Substitutions in a minibinder against an Alkalibaculum DUF503 domain-containing protein

Target sequence: MVALICQVEMRIQDATTLKEKRSVVKSIIERTKKKHFISIIESDFQDFWQKSQLSFAFCSLNLKDADKKLNNILDYIESNPYIEVYDIQREEVHL

Starting binder sequence: NPAADPNSPANLETRREIVARARELAEQLIAENRGEGLSAEEIMVNLRRLRRGIFAEVKEKRKERPGLAAAIDDVLPLFRGPLEEVAQ

Computed backbone of the complex, before any changes:
């Protein structure tokens, strides 16, 4: 069993107000949570218009499955064309 | 500290090299995927994965040369253009 704890930084290209940015980020969090059944929050840059950090975690049977799920989550987040993930940090816990 | 200065001559040269390689890889990926019959949606997914891989490389390089973080902003426009082209 492996658990991943991931932090991603992303651009939100066309947000012109903090309210627009927060609406976009909230929508991403709720949809990603429901689609992939993960724990996910905005963990930094809450006051930036075009920048956000998301932190999320999930469990998998092995690292190969965990890597595949991570890529699928990132593809889902970036399916919004105004969202660009530019930094990924991860920690692995093997039990 | 020249390693931390994104505009130092060495960092500017490396930033230009990263952009040039990213452009070449994106163009090759589009051509190869189209030759394999992949849909526009599949090609866009693969381009976004390529972009993430390039940013992972930048992350490793900036551990020793923090000024290379600027390469992220150099690379992003390249993928916006190819992604838009593929969506058509």

The structures and binding effects described here, however plausible, are predictions and were never measured.

1. As a result of R49A, much of the predicted affinity was lost. In the starting design, R49 on binder helix 2 lay against target D75 and formed a salt bridge with it. Alanine has neither the reach nor the charge for this, and the mutant could not be placed reliably.

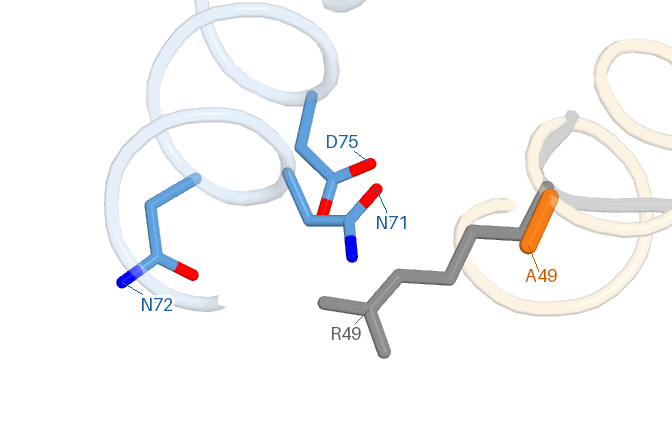
R49A overlaid on the earlier pose near target N71, N72 and D75, with the old side chain gray, the new one orange and target residues blue. In every panel, a dashed line is a polar contact in that particular model; a bond that most other predictions lack is treated as absent in the text.

2. R49K made the binder far worse in the prediction, again leaving its placement uncertain. Lysine kept the positive charge, so pairing with target D75 probably also depended on arginine's length or its broad, hydrogen-bonding guanidinium group.

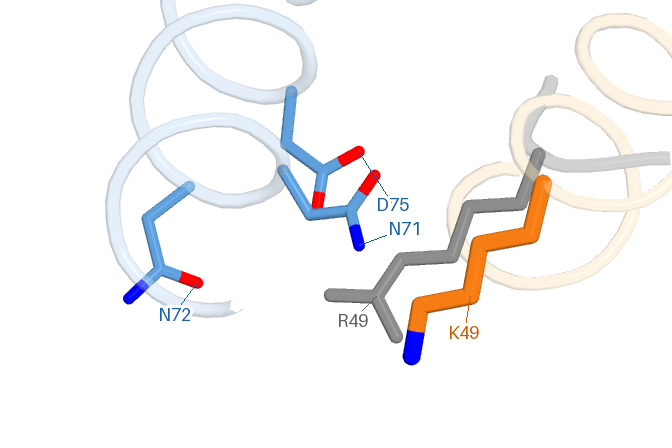
R49K overlaid on the earlier pose, with target N71, N72 and D75.

3. The complex bearing K59Q was predicted to be looser than with the running best. K59, on binder helix 2, had made a salt bridge to target D87 and a hydrogen bond to the I88 backbone. Glutamine instead met target Q89 and R90, bonding to the R90 backbone. Other contacts shifted too, and the new ones apparently did not make up for the lost charge pairing.

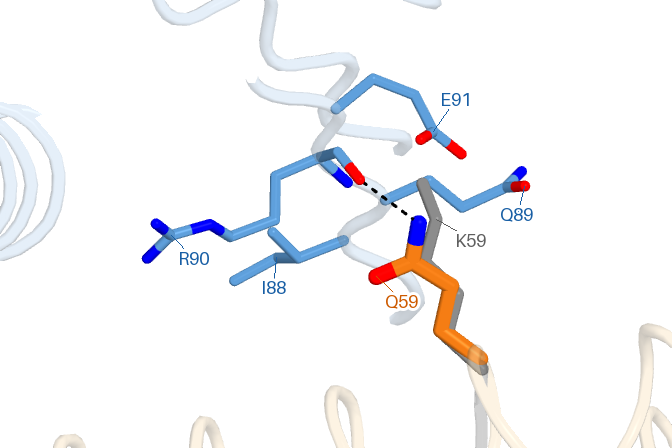
K59Q with the old binder overlaid on the new pose, beside target I88, Q89, R90 and E91.

4. With V45K and R65Q in place, the binder was predicted to outperform the running best, and both substitutions were carried forward. On binder helix 2, V45 had only grazed target D75, whereas the longer lysine settled against it, bringing positive charge near an acidic patch. Binder loop position 65 made no lasting contact either way. Binder R48 gained contact with target S79, although binder R51 let go of target E84. V45K offered the readier explanation, but neither substitution was tested alone.

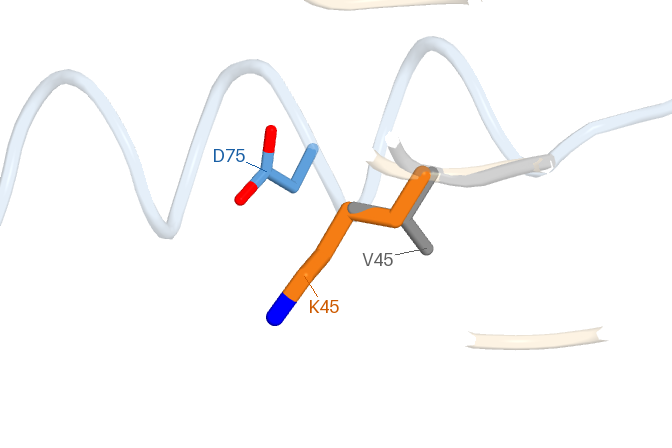
V45K beside target D75.

5. The calculations estimated that R48P greatly diminished binding. R48, on binder helix 2, had rested against target E78 and S79 and hydrogen-bonded to the E78 backbone. Proline cannot donate that bond and tends to distort helices, and no dependable binding mode emerged.

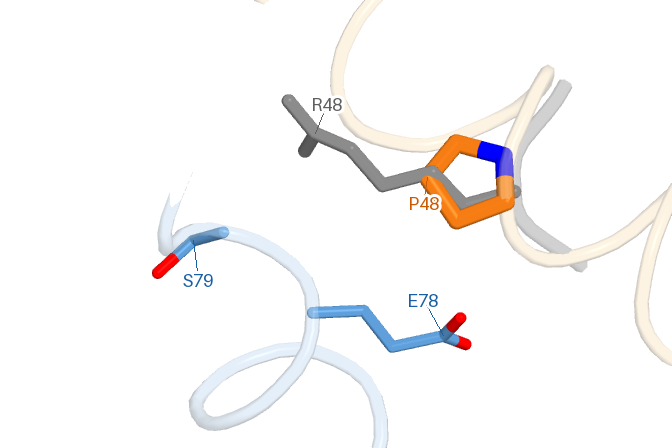
R48P beside target E78 and S79.

6. R52F cost a large share of the predicted affinity. From binder helix 2, R52 had bridged to target D75 and E78 while lying against L74 and I88. Phenylalanine might suit those two hydrophobic residues but cannot pair with the acids, which may be why the mutant found no convincing position.

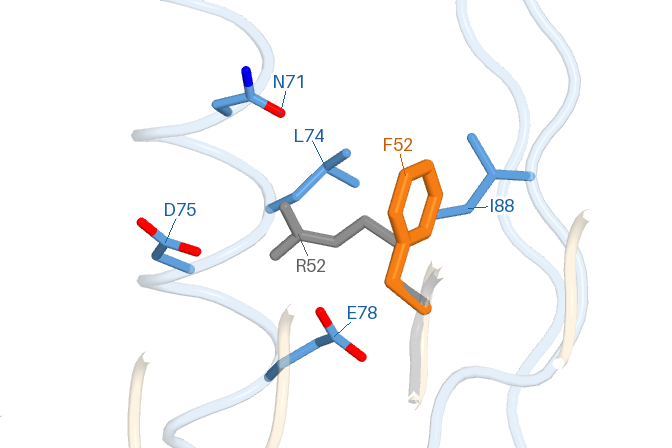
R52F overlaid on the earlier pose, with target N71, L74, D75, E78 and I88.

7. R48F and L76H together made predicted binding far worse. Binder F48 still touched target E78 and S79 but lacked the backbone hydrogen bond. On binder helix 3, L76 had contacted target R11 and E84; histidine kept E84, exchanged R11 for Y86 and bonded to the V85 backbone. Binder F55 also lost target Y86. Either substitution could have been responsible.

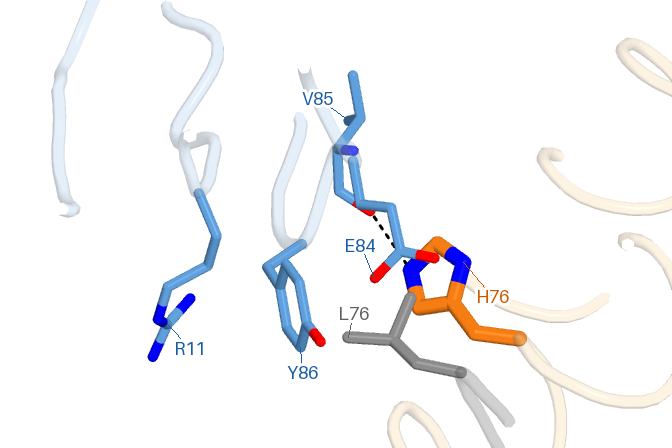
L76H beside target R11, E84, V85 and Y86.

8. The complex bearing R48L and R52F was expected to be far looser than with the running best, and its geometry was uncertain. Both binder arginines that held target E78 had become hydrophobic. R52F alone had already done comparable harm, so this mutant revealed little about leucine at 48.

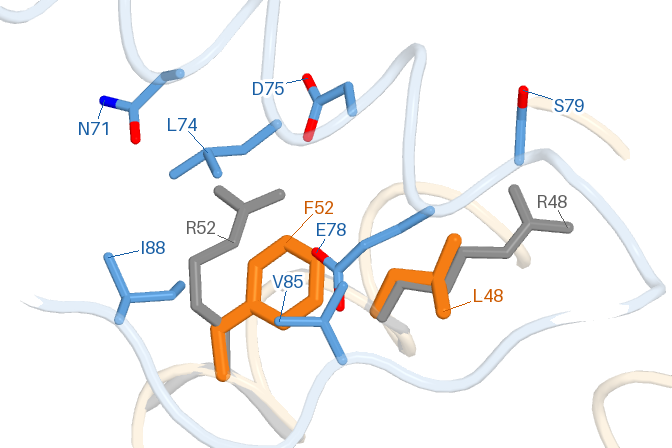
R52F and R48L overlaid on the earlier pose, with target L74, D75, E78, S79 and I88 among the residues drawn.

9. With P82F in place, the binder outperformed the running best in the prediction, and the substitution was kept. Neither residue at this position on binder helix 3 made steady contact with the target. Binder R51 regained its salt bridge to target E84, while binder R48 left target S79. Removing proline may have steadied the helix, but the contacts did not establish a cause.

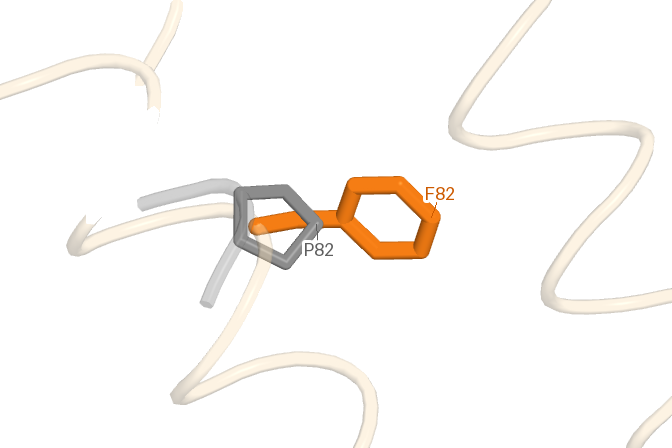
P82F, with no target residue close enough to be drawn.

10. R52E and F55L were estimated to diminish binding greatly, and no trustworthy complex was obtained. Glutamate put a negative charge where binder R52 had paired with target D75 and E78, making repulsion a likely cause. F55, also on binder helix 2, had leaned on target Y86; this mutant could not separate the effect of shrinking it.

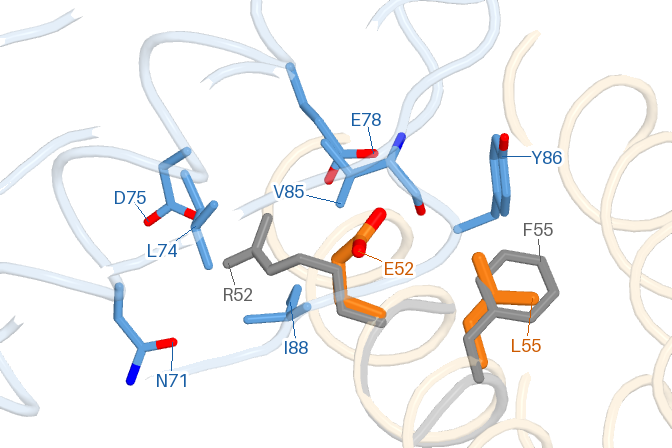
R52E and F55L overlaid on the earlier pose, with target D75, E78, Y86 and I88 among the residues drawn.

11. As a result of R80T, predicted affinity fell sharply. R80, on binder helix 3, had spanned two target residues, hydrogen-bonding to Q13 in a loop and forming a salt bridge with E84 in a strand. Threonine managed only a hydrogen bond to E84, and was presumably too short to serve both, besides lacking the charge.

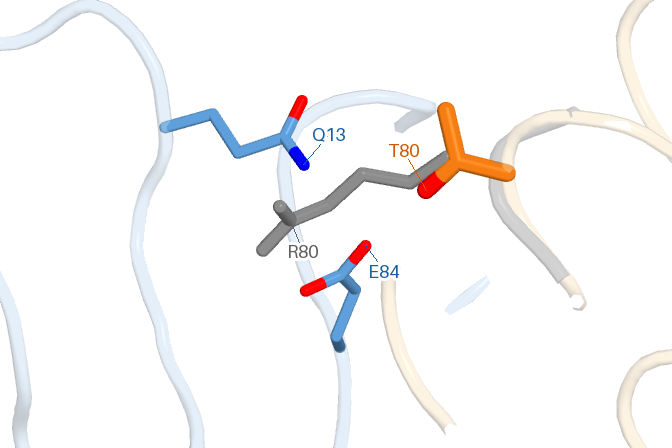
R80T beside target Q13 and E84.

12. F55L and R62M left predicted binding about the same, and were not carried forward. Binder L55 still lay against target Y86, so an aromatic ring seemed dispensable there. On binder helix 2, R62 had only brushed target D87, and methionine made no lasting contact. This tolerance pointed to R52E as the main problem in mutant 10.

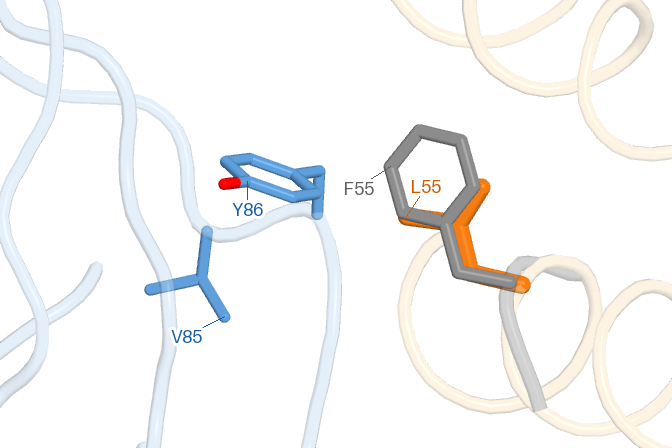
F55L beside target V85 and Y86.

13. The complex bearing R51Y was predicted to be much looser than with the running best. R51, on binder helix 2, had formed salt bridges to both target E78 and E84. A neutral, rigid tyrosine can form neither, which plausibly explained why this mutant had no well-defined placement.

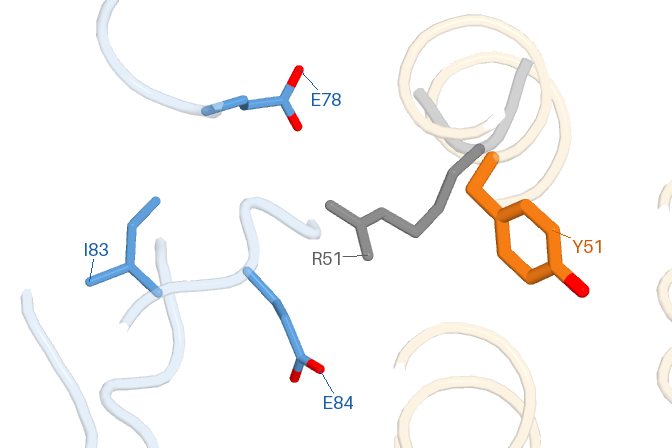
R51Y beside target E78, I83 and E84.

14. With I72W in place, the binder was predicted to fall far short of the running best. I72, on binder helix 3, had fitted against target Y86, whereas the larger tryptophan hardly reached it. Binder R51 also lost target E84, and binder K59 lost its close packing with target D87. The ring probably fitted poorly and disturbed its neighbors.

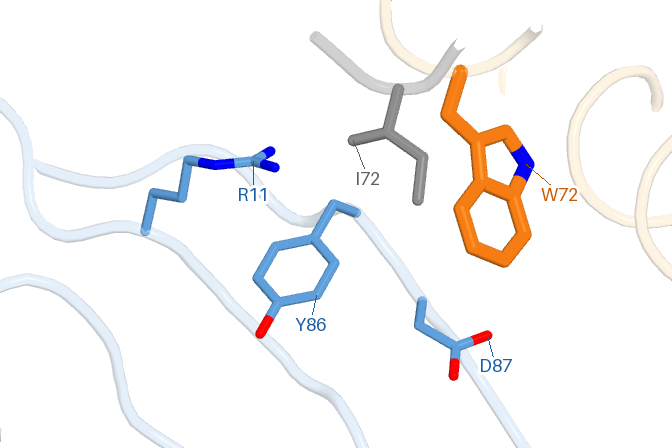
I72W beside target R11, Y86 and D87.

15. K59I was estimated to diminish binding. Isoleucine stayed against target D87 but gave up the salt bridge and the bond to the target I88 backbone. Together with K59Q, this suggested that lysine's charged tip mattered more than contact alone.

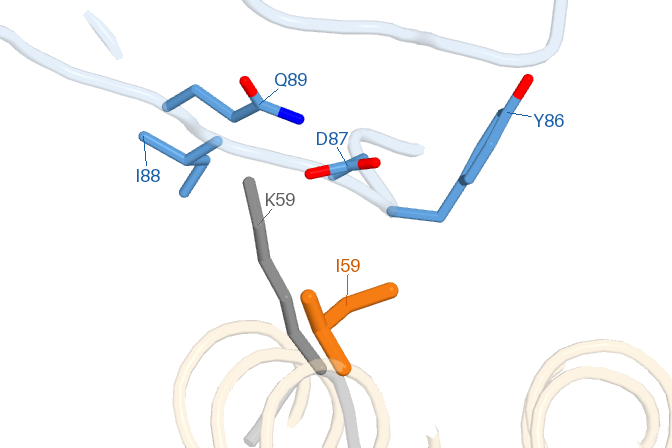
K59I beside target Y86, D87, I88 and Q89.

16. R51K and I72T brought a large loss of predicted affinity. Binder K51 kept the salt bridge to target E78 and bonded to the V85 backbone, but no longer engaged E84. The smaller, polar T72 made only glancing contact with target Y86. Binder K59 lost its backbone bond to target I88, and binder D73 its salt bridge to target R11. The blame could not be divided between the substitutions.

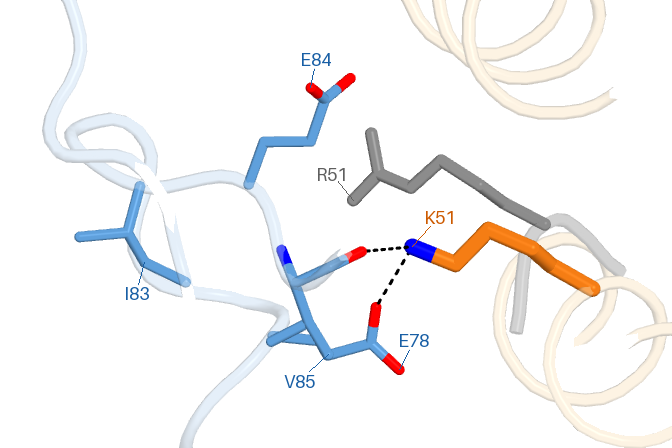
R51K beside target E78, I83, E84 and V85.

17. D73F and R80E made the binder far worse in the prediction, with no reliable arrangement on the target. On binder helix 3, phenylalanine removed the acid that had paired with target R11, while glutamate put a like charge opposite target E84. Repulsion was plausible, but D73F was never tested separately.

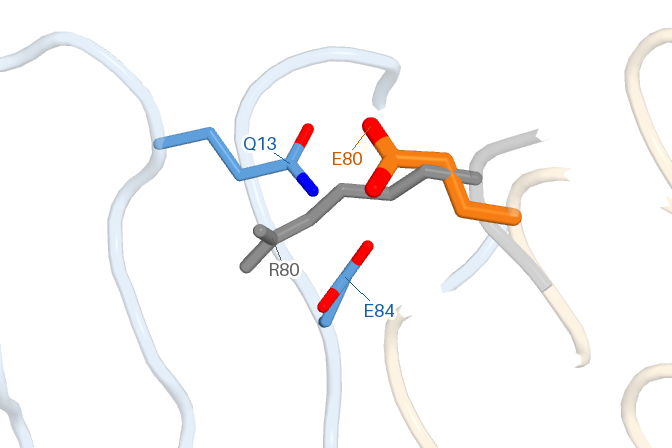
R80E beside target Q13 and E84.

The best design was mutant 9, carrying V45K, R65Q and P82F. It was predicted to bind far better than the starting design, with a confidently modelled interface.

Final binder sequence: NPAADPNSPANLETRREIVARARELAEQLIAENRGEGLSAEEIMKNLRRLRRGIFAEVKEKRKEQPGLAAAIDDVLPLFRGFLEEVAQ

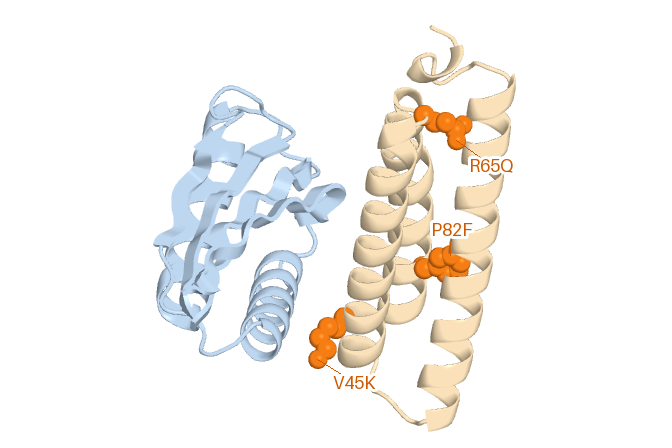
The whole final complex, with the target pale blue, the binder pale orange and side chains that differ from the start as orange spheres.

Overall, the predictions favored long, positively charged binder side chains facing the target's acids: R49 and R52 at D75; R48, R51 and R52 at E78; R80 at E84 and nearby Q13; and K59 at D87. Binder R51 also reached target E84, though that bridge came and went without consistently tracking the outcome. Lysine did not substitute for arginine at binder position 49, but K45 near target D75 accompanied an improvement.

Around target Y86, the predictions favored medium-sized hydrophobic residues, namely isoleucine at binder position 72 and phenylalanine or leucine at 55. Binder D73 and L76, facing target R11, seemed worth keeping, although each was changed only in a pair. Away from the interface, they preferred phenylalanine to proline at binder position 82. They argued against neutral or acidic replacements for the main basic residues, proline at 48 and tryptophan at 72.